# Substitutions in a minibinder against a glycolipid-binding domain-containing protein

The target is a glycolipid-binding domain-containing protein from Bacteroidota.

Target sequence: MNLIVWRGLFYKSWEHCKIEKQADMLAVESIIVGNHQGKIYNVSYVLKINAEWCVQEFEITSEIDGVTAVVLGKEQGEEWLINDQLRSEFRGLHYIDISVTPLTNSLPINNLHMAIGEQHVIDVLYIDILANDLKAVKQRYSRISKDQYLYENCDSDFSSIIQVDAKGIVKSYPGLFEVVAENVAK

Starting binder sequence: ELTIEERFIVLAAQVFRKHAGPNFPEAFFEFLKYYLGDDYDYDKLPDFDDLQNMSDEELEDAILDFLRQ

Folding the sequences together gives this model.
């Protein structure tokens, strides 16, 4: 079992993330607490991730100033059921991006198998926790060194160089997240 | 009445204890050091066994006592 603790610099948050191998899948169980501009929030999420780093299921429960929301996602045959409803606009998406954690950045980093100097534009199911919104977005990942990836939002000017460990887990995401504690099971 | 900061820190303790299990006291201590910095006397926190095993009400009271040192 891997344990990672991140602090969220922009989101003013603290995340305690557990990653555990279950048979031929990874189970992620995490909790985030934050104080974004005086709005106190907490998020718990569970992901089931296959050997190719594609999410098969997710459950996200958030509470923002006392208001609770739940988002359940299940991948079925290139389709996504969100809260048991087919969302055809998300057909074929292999990656999710949960806005308040860097955990989900590991999905494309580990799945794409990029050579240094290679870049990919991908479509991602973006889950904006604080806005309570889901949408498909385009992102660009470029591998610039053994452990560094340039992340770019295709719809804005945002970019950042993400540093990862040997397992593709984010160690530094300038301006957004950093690791403050970890245990790595062998 | 709790300030916004006090409510946030109490929430963090309750949530981390529920989620982190035996790792809670260390995770919470690291959180406090990051969030509050060096101006607090951390020897005034209950020890880790107490933090792990006290009731939710006792935990809130202990955290408020620490924050109001």
């Amino acid at each position: 079992m891997n344990l990672i603790v991140w602090r969220g610099l922009f989101y003013k948050s603290w995340e305690h993330c557990k990653i555990e191998k279950q048979a031929d899948m990874l189970a992620v169980e995490s909790i985030i607490v934050g104080n974004h501009q005086g709005k106190i929030y907490n998020v718990s999420y569970v992901l089931k991730i296959n050997a190719e780093w594609c999410v098969q299921e997710f459950e996200i429960t958030s509470e923002i100033d006392g208001v609770t929301a739940v988002v359940l996602g299940k991948e079925q045959g290139e389709e996504w059921l969100i809260n048991d409803q087919l969302r055809s606009e998300f057909r074929g998406l292999h990656y999710i991006d949960i806005s308040v954690t860097p955990l989900t950045n590991s999905l494309p980093i580990n799945n794409l198998h990029m050579a240094i100097g290679e870049q990919h534009v991908i479509d991602v199911l973006y889950i904006d926790i604080l806005a309570n919104d889901l949408k498909a977005v385009k992102q660009r990942y470029s591998r610039i060194s053994k452990d560094q990836y340039l992340y770019e939002n295709c719809d804005s000017d945002f970019s950042s160089i993400i540093q990862v460990d040997a397992k593709g887990i984010v160690k530094s995401y300038p301006g957004l997240f950093e690791v403050v504690a970890e245990n790595v099971a062998k | 009445e709790l300030t916004i900061e006090e409510r946030f820190i109490v929430l963090a303790a309750q949530v981390f204890r529920k989620h982190a299990g035996p790792n809670f006291p260390e995770a919470f201590f690291e959180f406090l050091k990051y969030y509050l910095g060096d101006d607090y006397d951390y020897d005034k926190l209950p020890d880790f066994d107490d933090l792990q095993n006290m009731s939710d009400e006792e935990l809130e009271d202990a955290i408020l006592d620490f924050l109001r040192q």

Every structure here is predicted, and every binding outcome is inferred from those predictions rather than measured.

## Mutant 1: V15I

The V15I mutant is predicted to bind the target about as well as the starting design, our first reference. Val15, on the binder's first helix, rests against target Ile31 and Val33. Isoleucine keeps these partners and also reaches target Asn42, while binder His19 loses some contact with target Glu29 and Ser30. The gain and the losses may offset each other. The reference, meaning the best design so far, keeps valine.

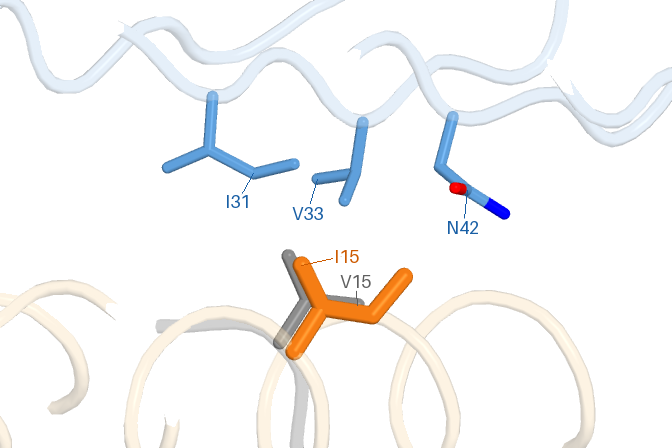
V15I beside target Ile31, Val33 and Asn42, with the old side chain in gray, the new one in orange and target residues in blue. Dashes in these pictures mark polar contacts in a single prediction; the text follows the consensus of the predictions, so the two can differ.

## Mutant 2: N23D

For the N23D mutant, the predicted strength of binding grows. Asn23, on the binder's second helix, only grazes target Leu3. Aspartate is similar in size but negatively charged, and it lies against target His16 and forms a salt bridge with target Lys18. This charge pair plausibly outweighs the contacts lost between binder His19 and Lys18, including a backbone hydrogen bond, and between binder Val15 and target Ile31. N23D is carried forward.

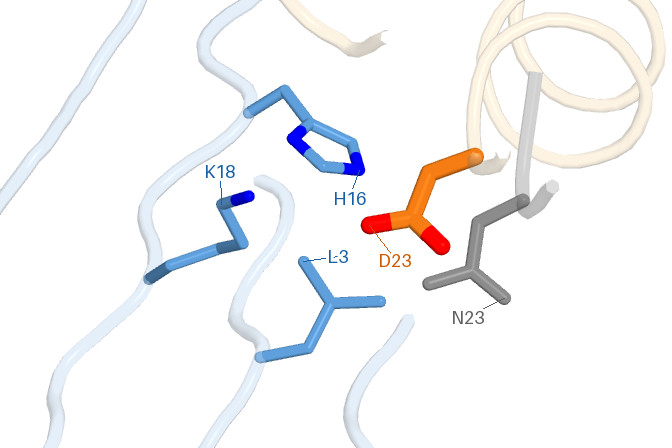
N23D with target Leu3, His16 and Lys18.

## Mutant 3: F31I

Introducing F31I into the binder is expected to leave its affinity about the same. Phe31, on the second helix, meets target Trp14. Isoleucine keeps that contact and adds target Val5 and Val180, so an aromatic ring does not seem essential here. Elsewhere the effects are mixed: binder Phe8 and Ala12 gain contact with Trp14, whereas binder Tyr34 loses both Trp14 and a hydrogen bond to target Arg7. The reference keeps Phe31.

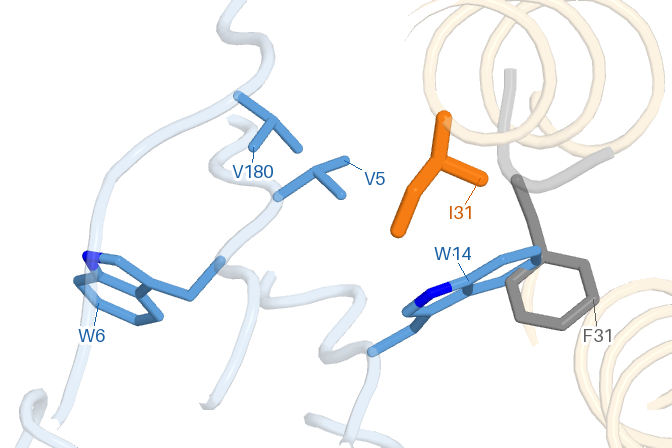
F31I with target Val5, Trp6, Trp14 and Val180.

## Mutant 4: F8S

The F8S mutant is predicted to bind far less avidly than the reference. Phe8, on the binder's first helix, lays its ring across Val33, Gly34 and Asn35 of a target strand. Because glycine has no side chain, it leaves room for a broad ring to approach the backbone. With serine, the binder cannot be placed reliably on the target, so there are no new contacts to interpret. The ring probably serves as an anchor, and the substitution is discarded.

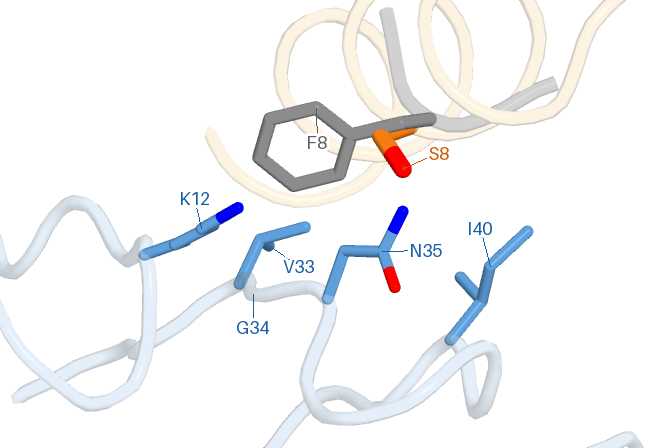
F8S with target Lys12, Val33, Gly34, Asn35 and Ile40.

## Mutant 5: F8Y+E30L

For the F8Y+E30L mutant, the computed strength of binding grows greatly. Binder Tyr8 covers the same stretch of strand as phenylalanine, reaches target Ile40 and forms a hydrogen bond to the backbone of target Val33. On the second helix, Glu30 had only marginal contact with target Trp14 and Ala181, whereas Leu30 settles against target Val5 and Trp14. Binder Tyr34 loses a hydrogen bond to target Glu178.

Both substitutions make chemical sense: one adds a hydrogen bond while preserving the ring, and the other replaces a charge with a hydrocarbon beside a nonpolar patch. Their contributions cannot be separated, and both enter the reference.

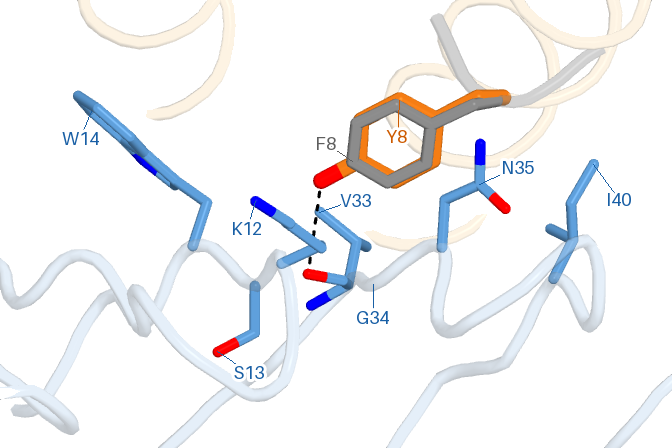
F8Y with target Lys12, Ser13, Trp14, Val33, Gly34, Asn35 and Ile40.

## Mutant 6: D23L

Introducing D23L into the binder lowers its predicted affinity. The salt bridge to target Lys18 disappears, and leucine merely brushes target Leu3. Binder Tyr8 gains a hydrogen bond to the backbone of target Lys12, and binder Val15 regains target Ile31, but these apparently do not compensate. Aspartate now fares better than both asparagine and leucine, which points to its charge as the useful feature. Asp23 stays.

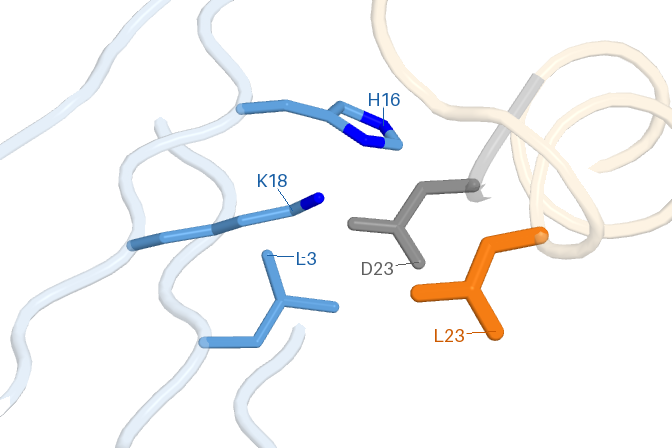
D23L with target Leu3, His16 and Lys18.

## Mutant 7: R7V

The R7V mutant is predicted to bind less avidly than the reference. The binder's Arg7, on the first helix, makes only slight contact with target Ile40, while valine sits more fully against it. Binder Tyr8 and Val15 gain the same contacts as in the previous mutant. The contacts therefore do not explain the decline. One possibility is that valine, branched at its beta carbon, suits a helix less well than arginine does. The binder keeps Arg7.

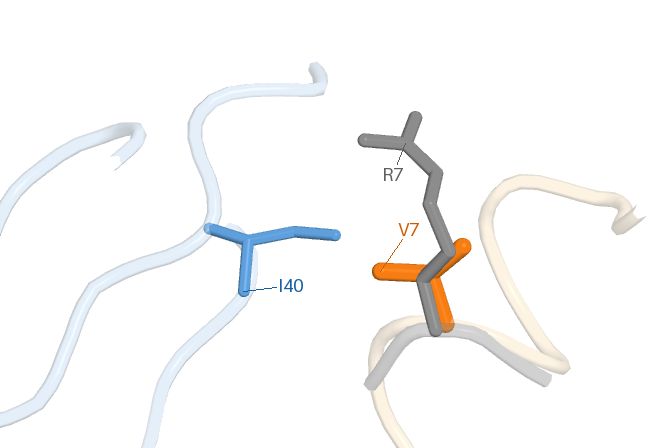
R7V with target Ile40.

## Mutant 8: L11T

For the L11T mutant, the modelled strength of binding grows. At this first-helix position, both leucine and the smaller, more polar threonine lie against target Ile40, and the only other change is that binder Tyr8 loses contact with Ile40. Nothing in these contacts accounts for the improvement. Threonine is also beta-branched, so branching is evidently no general obstacle in this helix. L11T joins the reference.

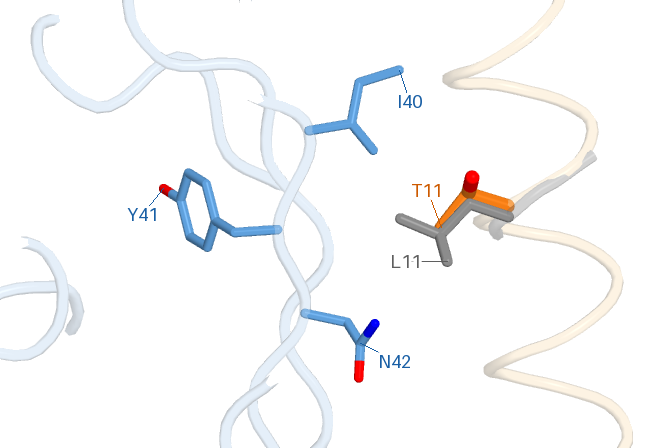
L11T with target Ile40, Tyr41 and Asn42.

## Mutant 9: A20L

Introducing A20L into the binder raises its predicted affinity. Ala20, late in the first helix, scarcely reaches target Ile31, whereas leucine spans target His16 and Ile31. Its neighbours adjust: binder Phe16 trades those same residues for target Val33, and binder Val15 and Tyr8 regain target Ile31 and Ile40, respectively. The larger nonpolar side chain probably fills space that alanine left open, enough to outweigh a lost hydrogen bond between binder Tyr34 and target Arg7. Leu20 is carried forward.

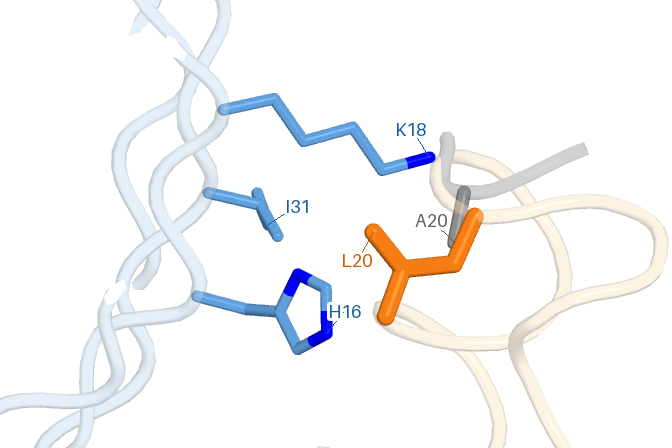
A20L with target His16, Lys18 and Ile31.

## Mutant 10: I4V+A12T

The I4V+A12T mutant is expected to bind about as well as the reference. Near the start of the first helix, isoleucine and valine alike only skim target Asn35, Gly38 and Ile40. Further along, Thr12 meets target Val33 just as alanine did, and binder Phe16 regains target Ile31. Neither substituted residue finds a new partner, which fits the neutral outcome. Neither is kept.

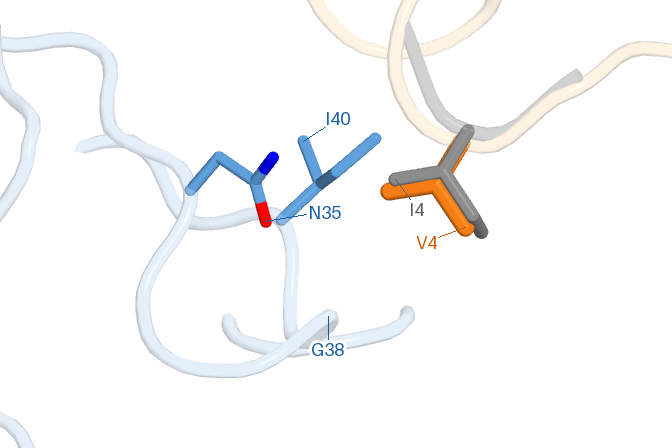
I4V with target Asn35, Gly38 and Ile40.

## Mutant 11: I4F+A27N

For the I4F+A27N mutant, binding is predicted to strengthen. Binder Phe4 makes real contact with target Asn35, Ile40 and the loop residue Gly38, all of which isoleucine only skimmed. On the second helix, Ala27 hardly reached target His16, but Asn27 rests against it and forms a hydrogen bond to target Trp14, whose indole NH is a natural donor for an amide oxygen.

Binder Leu30 also gains target Val180, while binder Tyr34 loses a hydrogen bond to target Glu178. The benefit could come from either substitution or both, and the pair enters the reference.

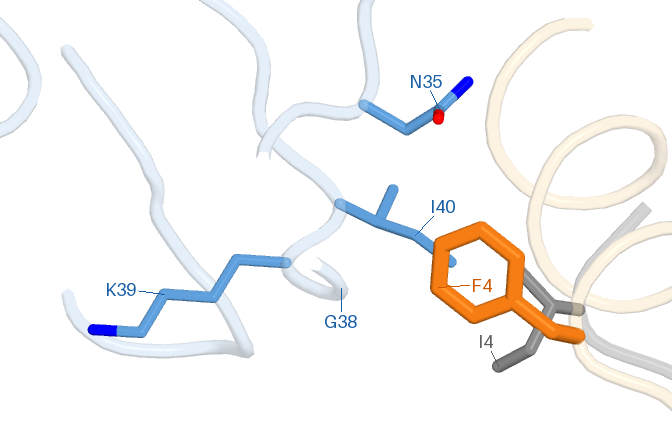
I4F with target Asn35, Gly38, Lys39 and Ile40.

## Mutant 12: H19K+N27I

Introducing H19K+N27I into the binder lowers its expected affinity. Lys19, on the first helix, contacts target Ile31 as histidine did. Binder Ile27 still lies against target His16, but its hydrocarbon side chain cannot hydrogen-bond to target Trp14. That loss is a plausible cause, although the new charge at position 19 may also matter. The reference is unchanged.

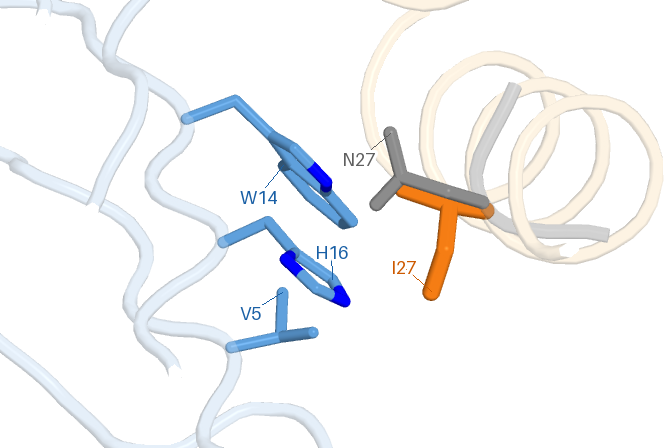
N27I with target Val5, Trp14 and His16.

## Mutant 13: N27T+F31L

The N27T+F31L mutant is predicted to bind far less avidly than the reference. Binder Thr27 keeps contact with target His16 but loses the hydrogen bond to target Trp14. Binder Leu31 still meets Trp14, now without an aromatic ring. New contacts from binder Phe16 to target Ile31 and binder Asp23 to His16 do not rescue the design.

Altering two neighbours of the same tryptophan may compound the damage. Since isoleucine was tolerated at position 31 in an earlier background, we cannot simply blame the missing ring. Both substitutions are dropped.

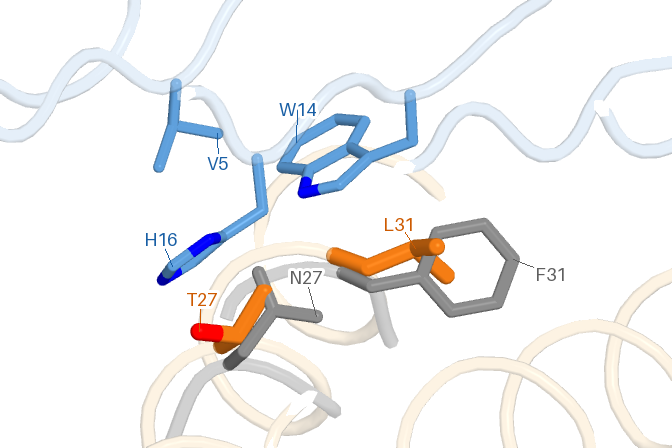
N27T+F31L with target Val5, Trp14 and His16.

## Mutant 14: R7E+N27S

For the R7E+N27S mutant, the predicted strength of binding shrinks. Glutamate reverses the charge at binder position 7 while keeping contact with target Ile40. Binder Ser27 loses the hydrogen bond and retains only faint contact with target Trp14 and His16, although binder Phe16 gains target Ile31. Serine may be too short to replace asparagine, but the charge reversal could also contribute. Neither substitution is kept.

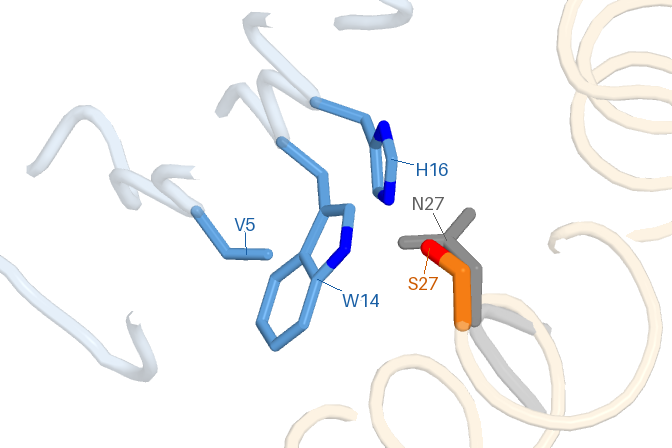
N27S with target Val5, Trp14 and His16.

## Mutant 15: F4I+Y34D

Introducing F4I+Y34D into the binder roughly preserves its computed affinity. Binder Ile4 holds on to target Gly38 but gives up Asn35 and Ile40. On the second helix, Tyr34 lay against target Arg7, Trp14 and Val180; aspartate keeps the latter two and forms a salt bridge with the arginine. Meanwhile, binder Asn27 loses its hydrogen bond to Trp14, and binder Leu30 loses Val180. The new charge pair may balance these losses, though it is not tested alone. The reference stays as it is.

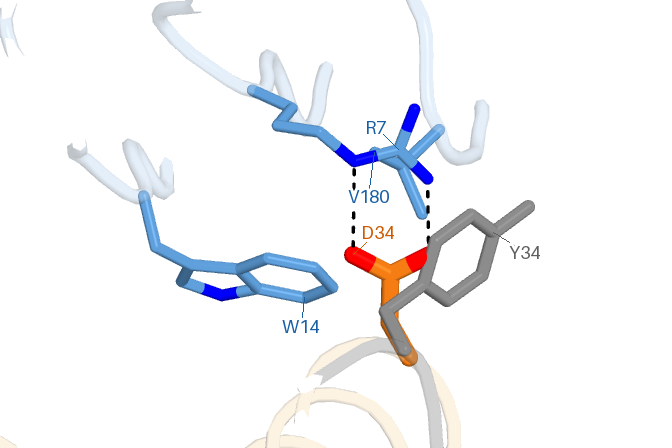
Y34D with target Arg7, Trp14 and Val180.

## Mutant 16: L20K

The L20K mutant is expected to bind far less avidly than the reference. Like leucine, binder Lys20 lies against target His16 and Ile31, and it even adds hydrogen bonds to the backbone and side chain of His16. Binder Phe16 gains Ile31 too, so the contacts alone would suggest an improvement. A reasonable inference is that removing water from lysine's charged tip costs more than the hydrogen bonds repay. Leu20 stays.

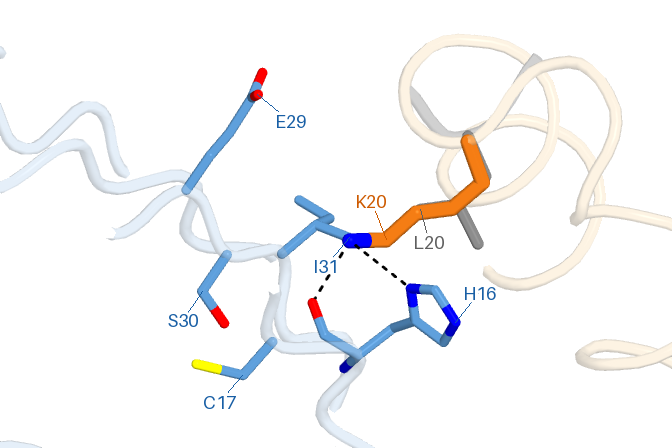
L20K with target His16, Cys17, Glu29, Ser30 and Ile31.

## The resulting design

The best design is mutant 11, which carries I4F+F8Y+L11T+A20L+N23D+A27N+E30L. It is predicted to bind far better than the starting design, and its interface is modelled with confidence.

Final binder sequence: ELTFEERYIVTAAQVFRKHLGPDFPENFFLFLKYYLGDDYDYDKLPDFDDLQNMSDEELEDAILDFLRQ

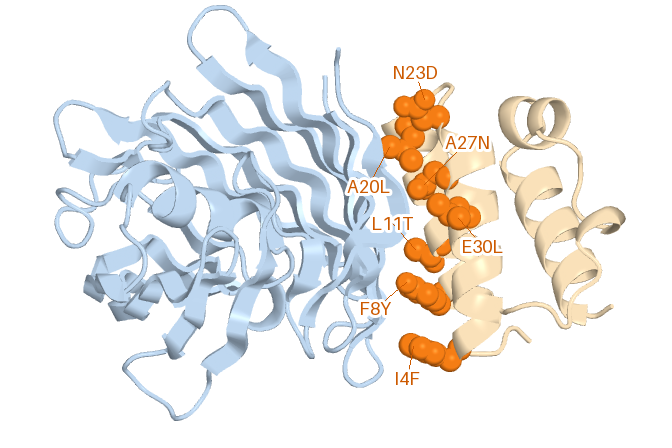
The whole final complex, with the target in pale blue, the binder in pale orange and side chains that differ from the start as orange spheres.

## What this target wants from a binder

The predictions favor two helices that cover the target's strands with mostly nonpolar side chains and a few well-placed polar groups. On the first helix, they favor an aromatic ring at position 8 over target Val33 to Asn35, where tyrosine can also hydrogen-bond to the backbone, and leucine at position 20 against target His16 and Ile31. Binder Val15 and Phe16 cover the surface between. Near target Ile40, threonine is preferred to leucine at position 11 and arginine to valine at position 7, for reasons the contacts leave open. Phenylalanine fits position 4, though its own contribution is not isolated.

On the second helix, the predictions favor surrounding target Trp14 with asparagine at position 27 and nonpolar residues at 30 and 31, with the evidence for 27 and 30 coming only from paired substitutions. Position 34 accepts tyrosine or, alongside F4I, aspartate facing target Arg7. Aspartate is preferred at position 23, probably for its charge near target Lys18, although that salt bridge is not among the final model's main contacts.

The clearest things to avoid are serine in place of the ring at position 8 and lysine at position 20. Removing the charge at position 23 also weakens predicted binding, as does every tested pair that replaces Asn27, most severely N27T+F31L.